# Reading a minibinder's interface with ribosomal protein bS6

The target, bacterial small ribosomal subunit protein bS6: MTLDPYYETMYILRPDIPEEEVESHVTKYRDMIVEAGAEVLDNQMRGKRRLAYPIAKHKEGIYVQLSHNGDGQQVEVLEKAMRISEDVIRYLTVKQEGPLPAPRVVPGTEAPEPAQAAETPEPEAS

The starting design, a 65-residue minibinder with three helices: EEAWREAAEFFASQGPSAFETFIAMLKSDLEEVERRGDDPELERLVRRALEGAERYYEEYRRRNQ

Predicted complex (target, then binder):
Amino acid sequence: MTLDPYYETMYILRPDIPEEEVESHVTKYRDMIVEAGAEVLDNQMRGKRRLAYPIAKHKEGIYVQLSHNGDGQQVEVLEKAMRISEDVIRYLTVKQEGPLPAPRVVPGTEAPEPAQAAETPEPEAS
Amino acid sequence: EEAWREAAEFFASQGPSAFETFIAMLKSDLEEVERRGDDPELERLVRRALEGAERYYEEYRRRNQ
Repeated sequence: MTLDPYYETMYILRPDIPEEEVESHVTKYRDMIVEAGAEVLDNQMRGKRRLAYPIAKHKEGIYVQLSHNGDGQQVEVLEKAMRISEDVIRYLTVKQEGPLPAPRVVPGTEAPEPAQAAETPEPEAS
Repeated sequence: EEAWREAAEFFASQGPSAFETFIAMLKSDLEEVERRGDDPELERLVRRALEGAERYYEEYRRRNQ
């Protein structure tokens, strides 16, 4: 029996956004995982916390942990979006080798559609 | 007293995977601060945080084996 590896992405939102915007980010990133053909295993807001050191001049941040599995393509999509966001002040994805965590917030059990290539027929760049 | 200790205690309470992610984040941040080399006080803070957290994690693992 082989272990089922999975990814844990921890990201930190700046502390001055409203709770509704936090939920909007959480939903957006979850949906990106699904659109990339991966599965969301856990999606947990850990709340506003004091940071171990200032990040982007913030002393606090809102931690969110997103556990997901897939072939890794979803990680690149997710981190690109987080890097561009002005509200995400830090993110990191770690590959875990242990058993899958118990589901807490799992949006669905349906098999995802095949991943789609990130190619568009638009002639205008950027 | 120190903010890194509060964070380490929090992530330890969340389980070993969360704590390992916190350690990985500290390592990544230290590498970036060292690469830039333009903020020695922040570099000191991040280095101290990583060293403290690794020590805390070693003790945590011993207790939970």

The site is a β-sheet face and neighboring loops. The target's strands offer nonpolar M10, L92 and V94 and basic R46, R49, R50 and R90, while one loop supplies A52 and Y53. The binder's first helix lies against R46 through A52, its second crosses M10 and R90, and its third meets Y53.

All structures here are computed, and each verdict rests on a predicted score for the interface, with no affinity measured. Every mutation is in the binder, and each mutant is made from and compared with the running best.

## F to I at position 10, Q to E at 14, S to D at 28

This mutant is inferior by the score. In the binder's first helix, I10 keeps the target's R49 but loses the ring's packing on R46. Binder E14 and D28 turn hydrogen bonds to target R46 and R90 into salt bridges, which may not make up for the lost packing.

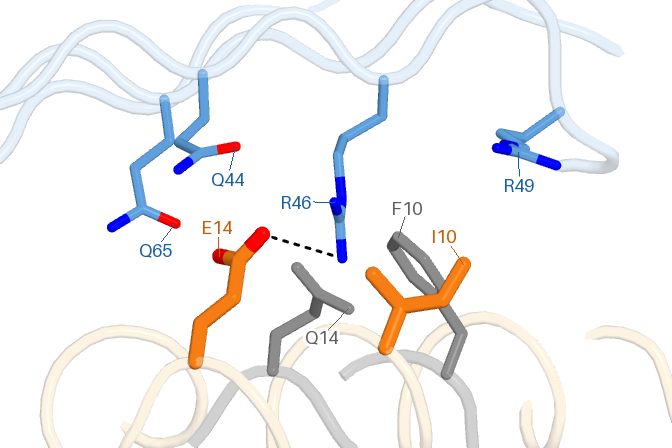
Q to E at position 14 and F to I at 10 near target R46 and R49, with old side chains gray, new ones orange and target residues blue. Each close-up shows one of several predicted models, with close polar atoms joined by dashes; the text follows the consensus of the predictions, so the two can differ.

## A to W at position 3, M to G at 25, D to A at 29

The result is far inferior, and no reliable pose emerges. Binder M25 normally covers target M10, R90 and L92, while D29 hydrogen-bonds to Y53 and pairs with R90. Stripping both side chains probably guts the second helix's grip, and tryptophan may crowd target R50 and A52.

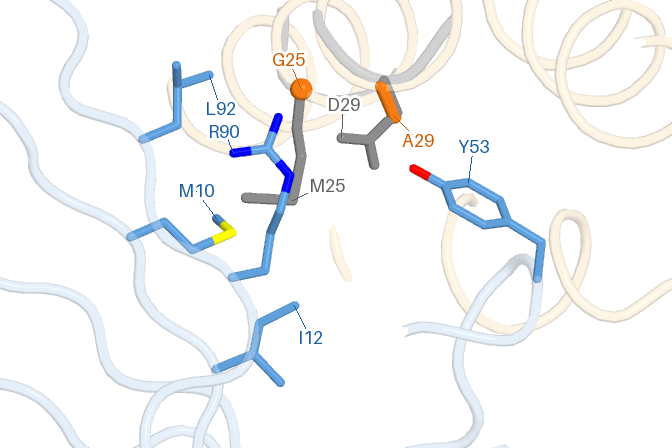
M to G at position 25 and D to A at 29, laid onto the earlier pose, with target M10, Y53, R90 and L92.

## A to R at position 7, F to H at 11, L to I at 42

By the score, this combination is far inferior, and its placement is uncertain. Binder A7 sits against target A52, and F11 against M10 and Y63, so a long charged chain and a polar ring plausibly suit these spots poorly. Binder L42, in the third helix, only grazes the target.

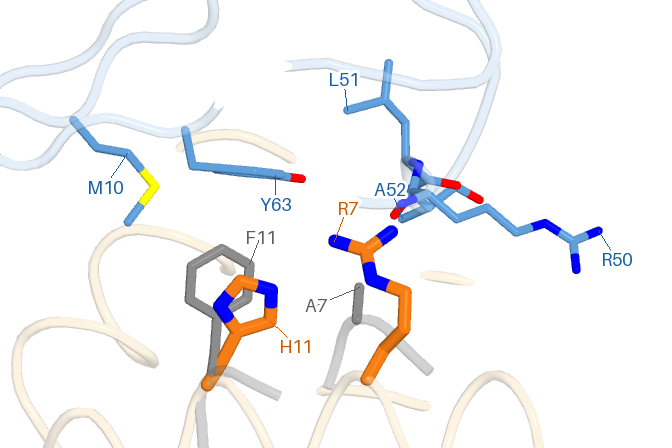
A to R at position 7 and F to H at 11, laid onto the earlier pose, with target M10, A52 and Y63.

## R to E at position 5, Q to R at 14, M to L at 25

This mutant scores as inferior, and its pose moves. Binder R14 leaves target R46 for D42 and Q65, while L25 keeps R90 and L92 but loses M10, perhaps for lack of methionine's reach. The salt bridge from binder E6 to target R50 also goes. Position 5 makes no lasting contact either way.

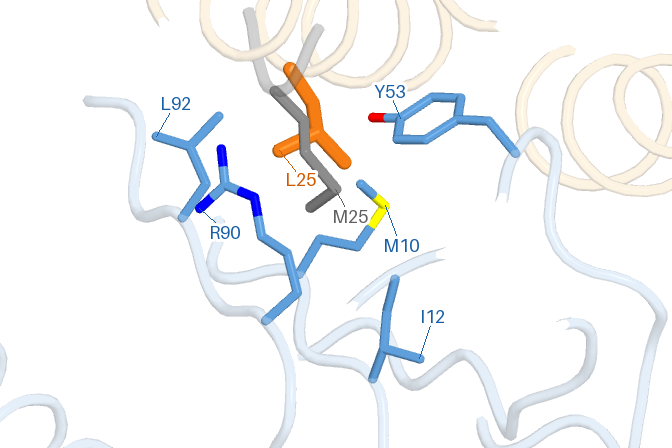
M to L at position 25, with target M10, R90 and L92.

## E to K at position 6, F to E at 10, D to L at 29

The score is far inferior, with no dependable pose. The binder gives up the acids that pair with target R50 and R90, puts a positive charge near R50, and loses the ring against R46 and R49. Any of these could be responsible.

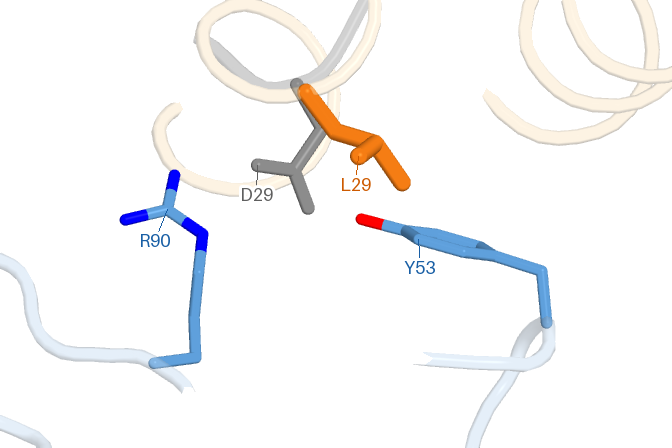
D to L at position 29, laid onto the earlier pose, with target Y53 and R90.

## A to E at position 7, V to L at 46

The pair is inferior by the score. Binder E7 gains hydrogen bonds to target Y63 and the A52 backbone, and L46 still rests on Y53, but binder T21 loses target M10. Partly burying a carboxylate may cost more than its bonds return.

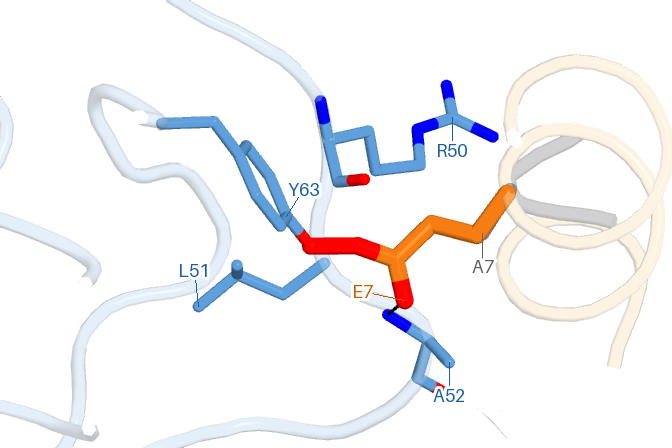
A to E at position 7, with target R50, L51, A52 and Y63.

## T to K at position 21, L to K at 26

This mutant is far inferior and cannot be placed with confidence. In the second helix, binder T21 lies on target M10 and V94, and L26 on Y53. Lysines here would probably push charge into largely nonpolar packing.

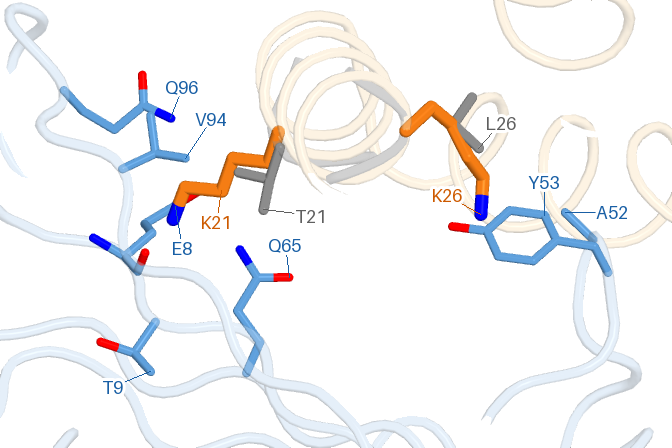
T to K at position 21 and L to K at 26, laid onto the earlier pose, with target Y53 and V94.

## F to Y at position 10, S to G at 13, S to R at 17

The score is essentially unchanged. Binder Y10 preserves the ring's packing and adds a hydrogen bond to target R46. Where serine hardly reached the target, R17 bonds to the backbone of E97 through P99. Position 13 has no stable contact. Binder M25 loses its backbone bond to target R90, which may offset the gains, and the starting design remains the running best.

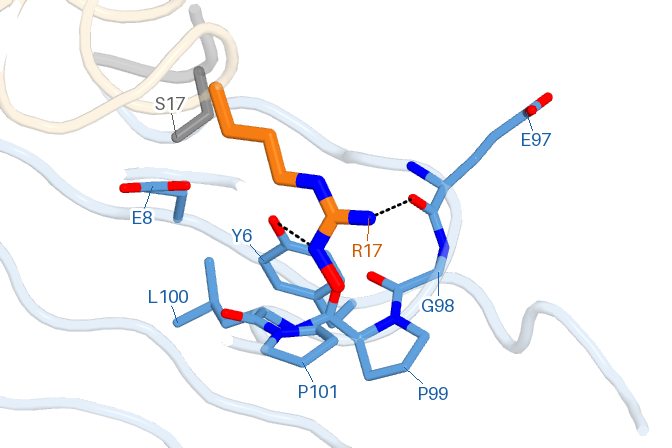
S to R at position 17, with target Y6, E97, G98 and P99.

## F to R at position 11, E to Q at 20, M to L at 25

This one is far inferior by the score, with no trustworthy pose. Leucine at binder position 25 allowed a pose earlier, and E20 merely brushes target Q96. Suspicion therefore falls on replacing F11 with a charge against target M10 and Y63, though that mutation is not isolated.

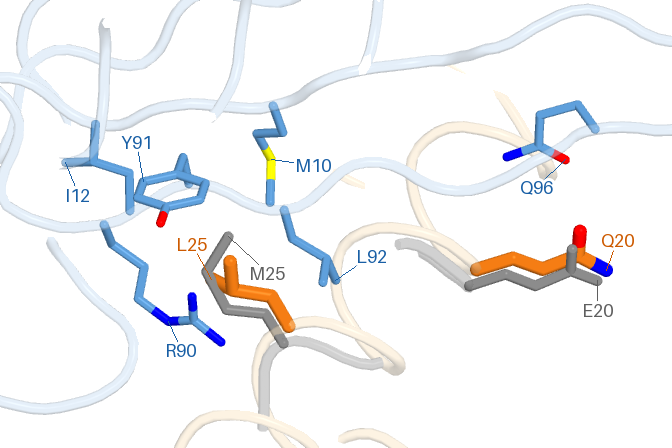
M to L at position 25 and E to Q at 20, with target M10, R90, L92 and Q96.

## S to R at position 17, F to W at 22

The mutant is superior by the score and becomes the running best. Binder R17 now packs against target Y6 and hydrogen-bonds to it. The larger ring at 22 trades target A52 for M10, and binder A49 gains target Y53. Better coverage of M10 is an attractive explanation, but neither mutation is tested alone.

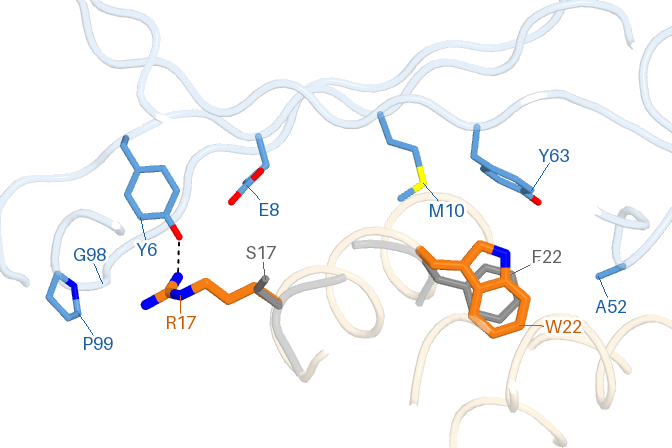
S to R at position 17 and F to W at 22, the old binder laid onto the new pose, with target Y6, M10 and A52.

## E to R at position 9, T to V at 21, L to V at 26

This combination is far superior, and all three mutations carry forward. Valine at binder position 21 swaps threonine's hydroxyl for a methyl, keeping target M10 and adding E8. Binder V26 retains target Y53, and position 9 makes no persistent contact. Removing a polar group beside M10 plausibly helps, but the modest contact changes do not establish why the gain is so large.

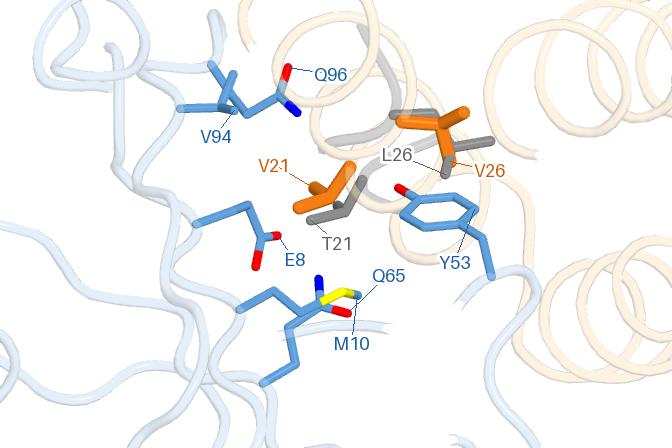
T to V at position 21 and L to V at 26, with target E8, M10, Y53 and V94.

## F to Y at position 10, A to E at 18

The score stays about level, so neither mutation is kept. Binder Y10 lies on target R46 and R49 just as phenylalanine does. At 18, where alanine only skims the target, glutamate forms a salt bridge with R46, yet the pair brings no clear benefit.

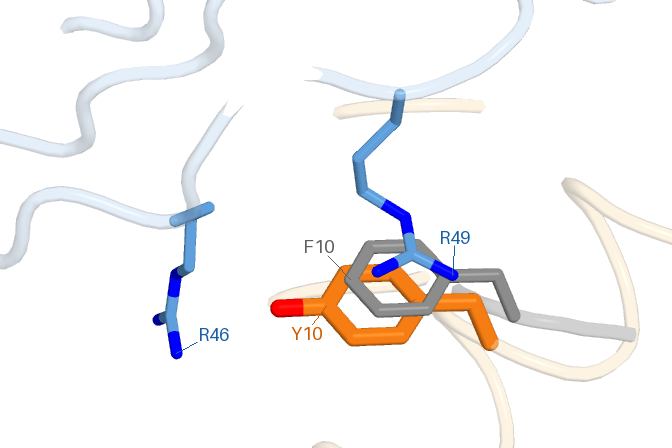
F to Y at position 10, with target R46 and R49.

## F to Q at position 10, A to L at 18, D to E at 29

By the score, the mutant is far inferior. Binder Q10 hydrogen-bonds to target R49 but abandons R46. The longer E29 keeps the salt bridge to target R90 while losing the hydrogen bond to Y53. Binder L18 gains target M10, R46 and Q65, but W22 loses M10 and S28 its bond to R90, suggesting that added bulk disturbs the existing fit.

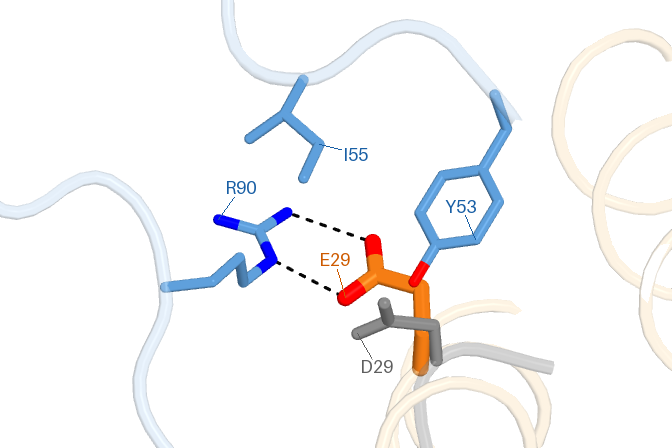
D to E at position 29, with target Y53, I55 and R90.

## A to F at position 3, Q to E at 14, A to L at 24

Here the score is far inferior, and the binder shifts. Its E14 bridges target R46 and R49, and L24 reaches V94, but F3 keeps only A52. Binder E6, F10 and F11 lose target R50, R46 and M10, respectively. A ring in alanine's place may pry the first helix out of position.

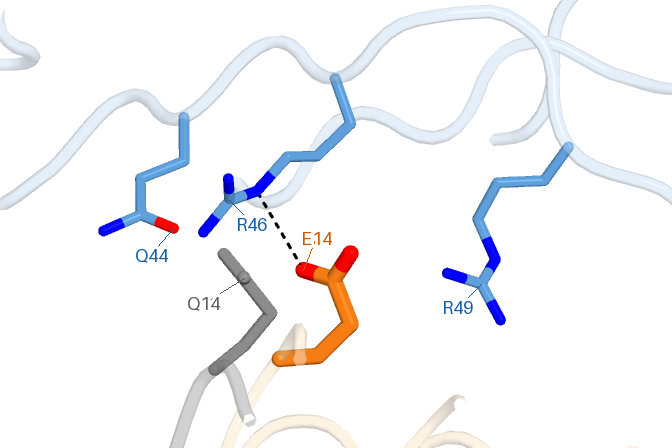
Q to E at position 14, with target Q44, R46 and R49.

## S to A at position 28, N to H at 64

This mutant scores about the same, and the running best stands. The pose moves and binder A28 cannot hydrogen-bond to target R90 as serine does, so that bond appears dispensable. Position 64, at the end of the third helix, has no regular target contact.

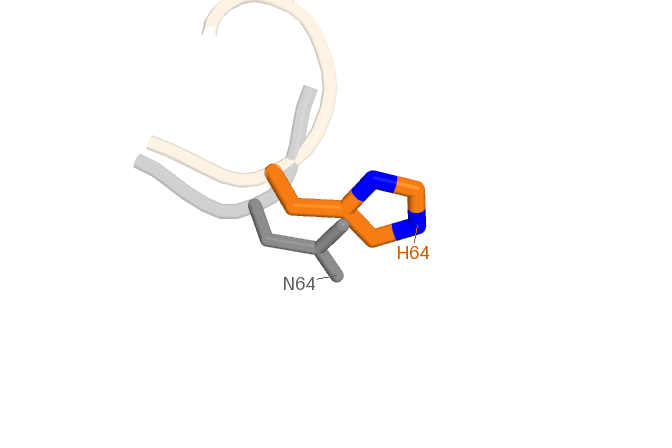
N to H at position 64, with no target residue close enough to draw.

## F to Y at position 10, S to R at 13, E to A at 31

The trio is superior by the score and becomes the running best. Binder Y10 keeps target R46 and R49, and D29 gains packing on R90, but positions 13 and 31 make no sustained contact before or after. Both earlier mutants with Y10 were neutral, and the contacts do not explain this gain.

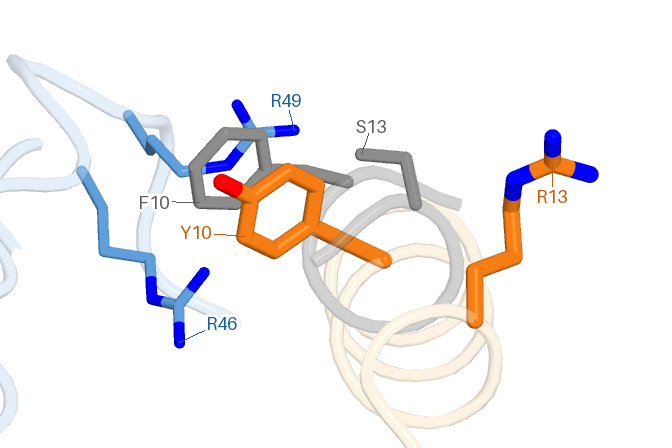
F to Y at position 10 and S to R at 13, with target R46 and R49.

## R to E at position 17, L to I at 42, L to V at 45

The score is effectively unchanged, and none of these is kept. Binder E17 gives up arginine's hydrogen bond to target Y6 and its packing on Q96. In the third helix, I42 and V45 settle onto target P54 and Y53, which the leucines only grazed. Either these effects cancel or these peripheral contacts matter little.

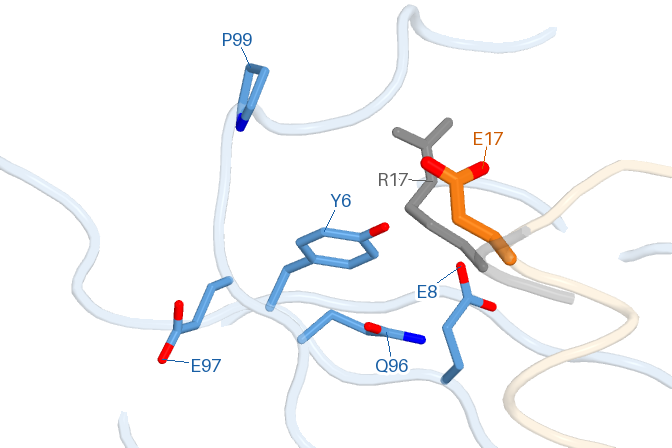
R to E at position 17, with target Y6, E8 and Q96.

## Y to M at position 10, Q to R at 14, V to A at 46

This mutant is far inferior by the score. Binder R14 finds target D42 and Q44, but loses glutamine's hydrogen bond to R46 and brings a like charge close to it, a probable penalty. Binder M10 still touches target R46 and R49, and A46 still touches Y53, though perhaps less snugly.

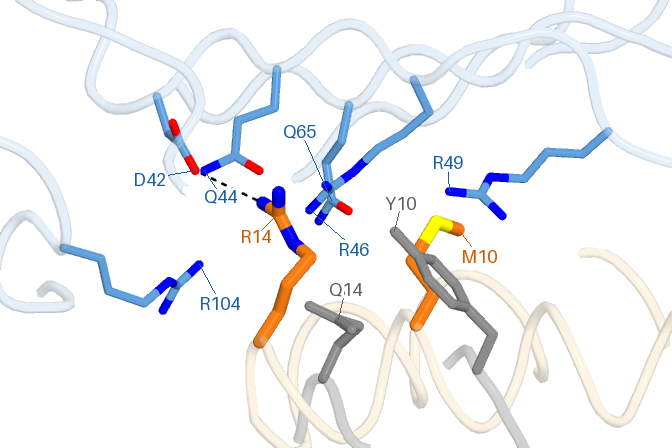
Q to R at position 14 and Y to M at 10, with target D42, Q44, R46 and R49.

## The overall best design and what bS6 asks of it

The overall best has this sequence: EEAWREAARYFARQGPRAFEVWIAMVKSDLAEVERRGDDPELERLVRRALEGAERYYEEYRRRNQ

It differs from the start by R9, Y10, R13, R17, V21, W22, V26 and A31. It is far superior to the start by the score, and its predicted interface is confident.

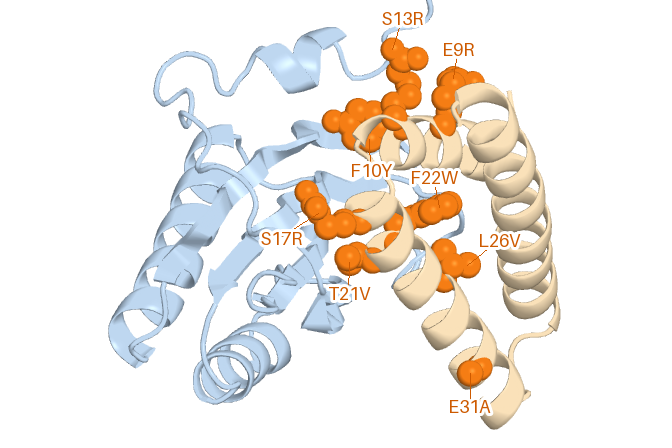
The final complex, with the target pale blue, the binder pale orange and side chains that differ from the start as orange spheres.

Since the mutations come in groups, individual preferences are inferences. The predictions favor a nonpolar cover over target M10 and its neighbors, supplied by binder F11, V21, W22 and M25. Around target Y53 they favor compact nonpolar residues at binder positions 26, 46 and 49, together with D29, whose short carboxylate reaches both Y53 and R90. Beside target R46 and R49, they favor F or Y at binder position 10 and a neutral glutamine at 14, with alanines at 3 and 7 against target A52. Binder positions 17 and 28 look more forgiving.

The predictions disfavor bulk at binder positions 3 and 7, polar or charged groups at 11, lysines at 21 and 26, either charge at 14, and replacing M25 or D29. On this arginine-rich surface, extra salt bridges do not reliably improve predicted binding, and preserving the packing appears to matter more.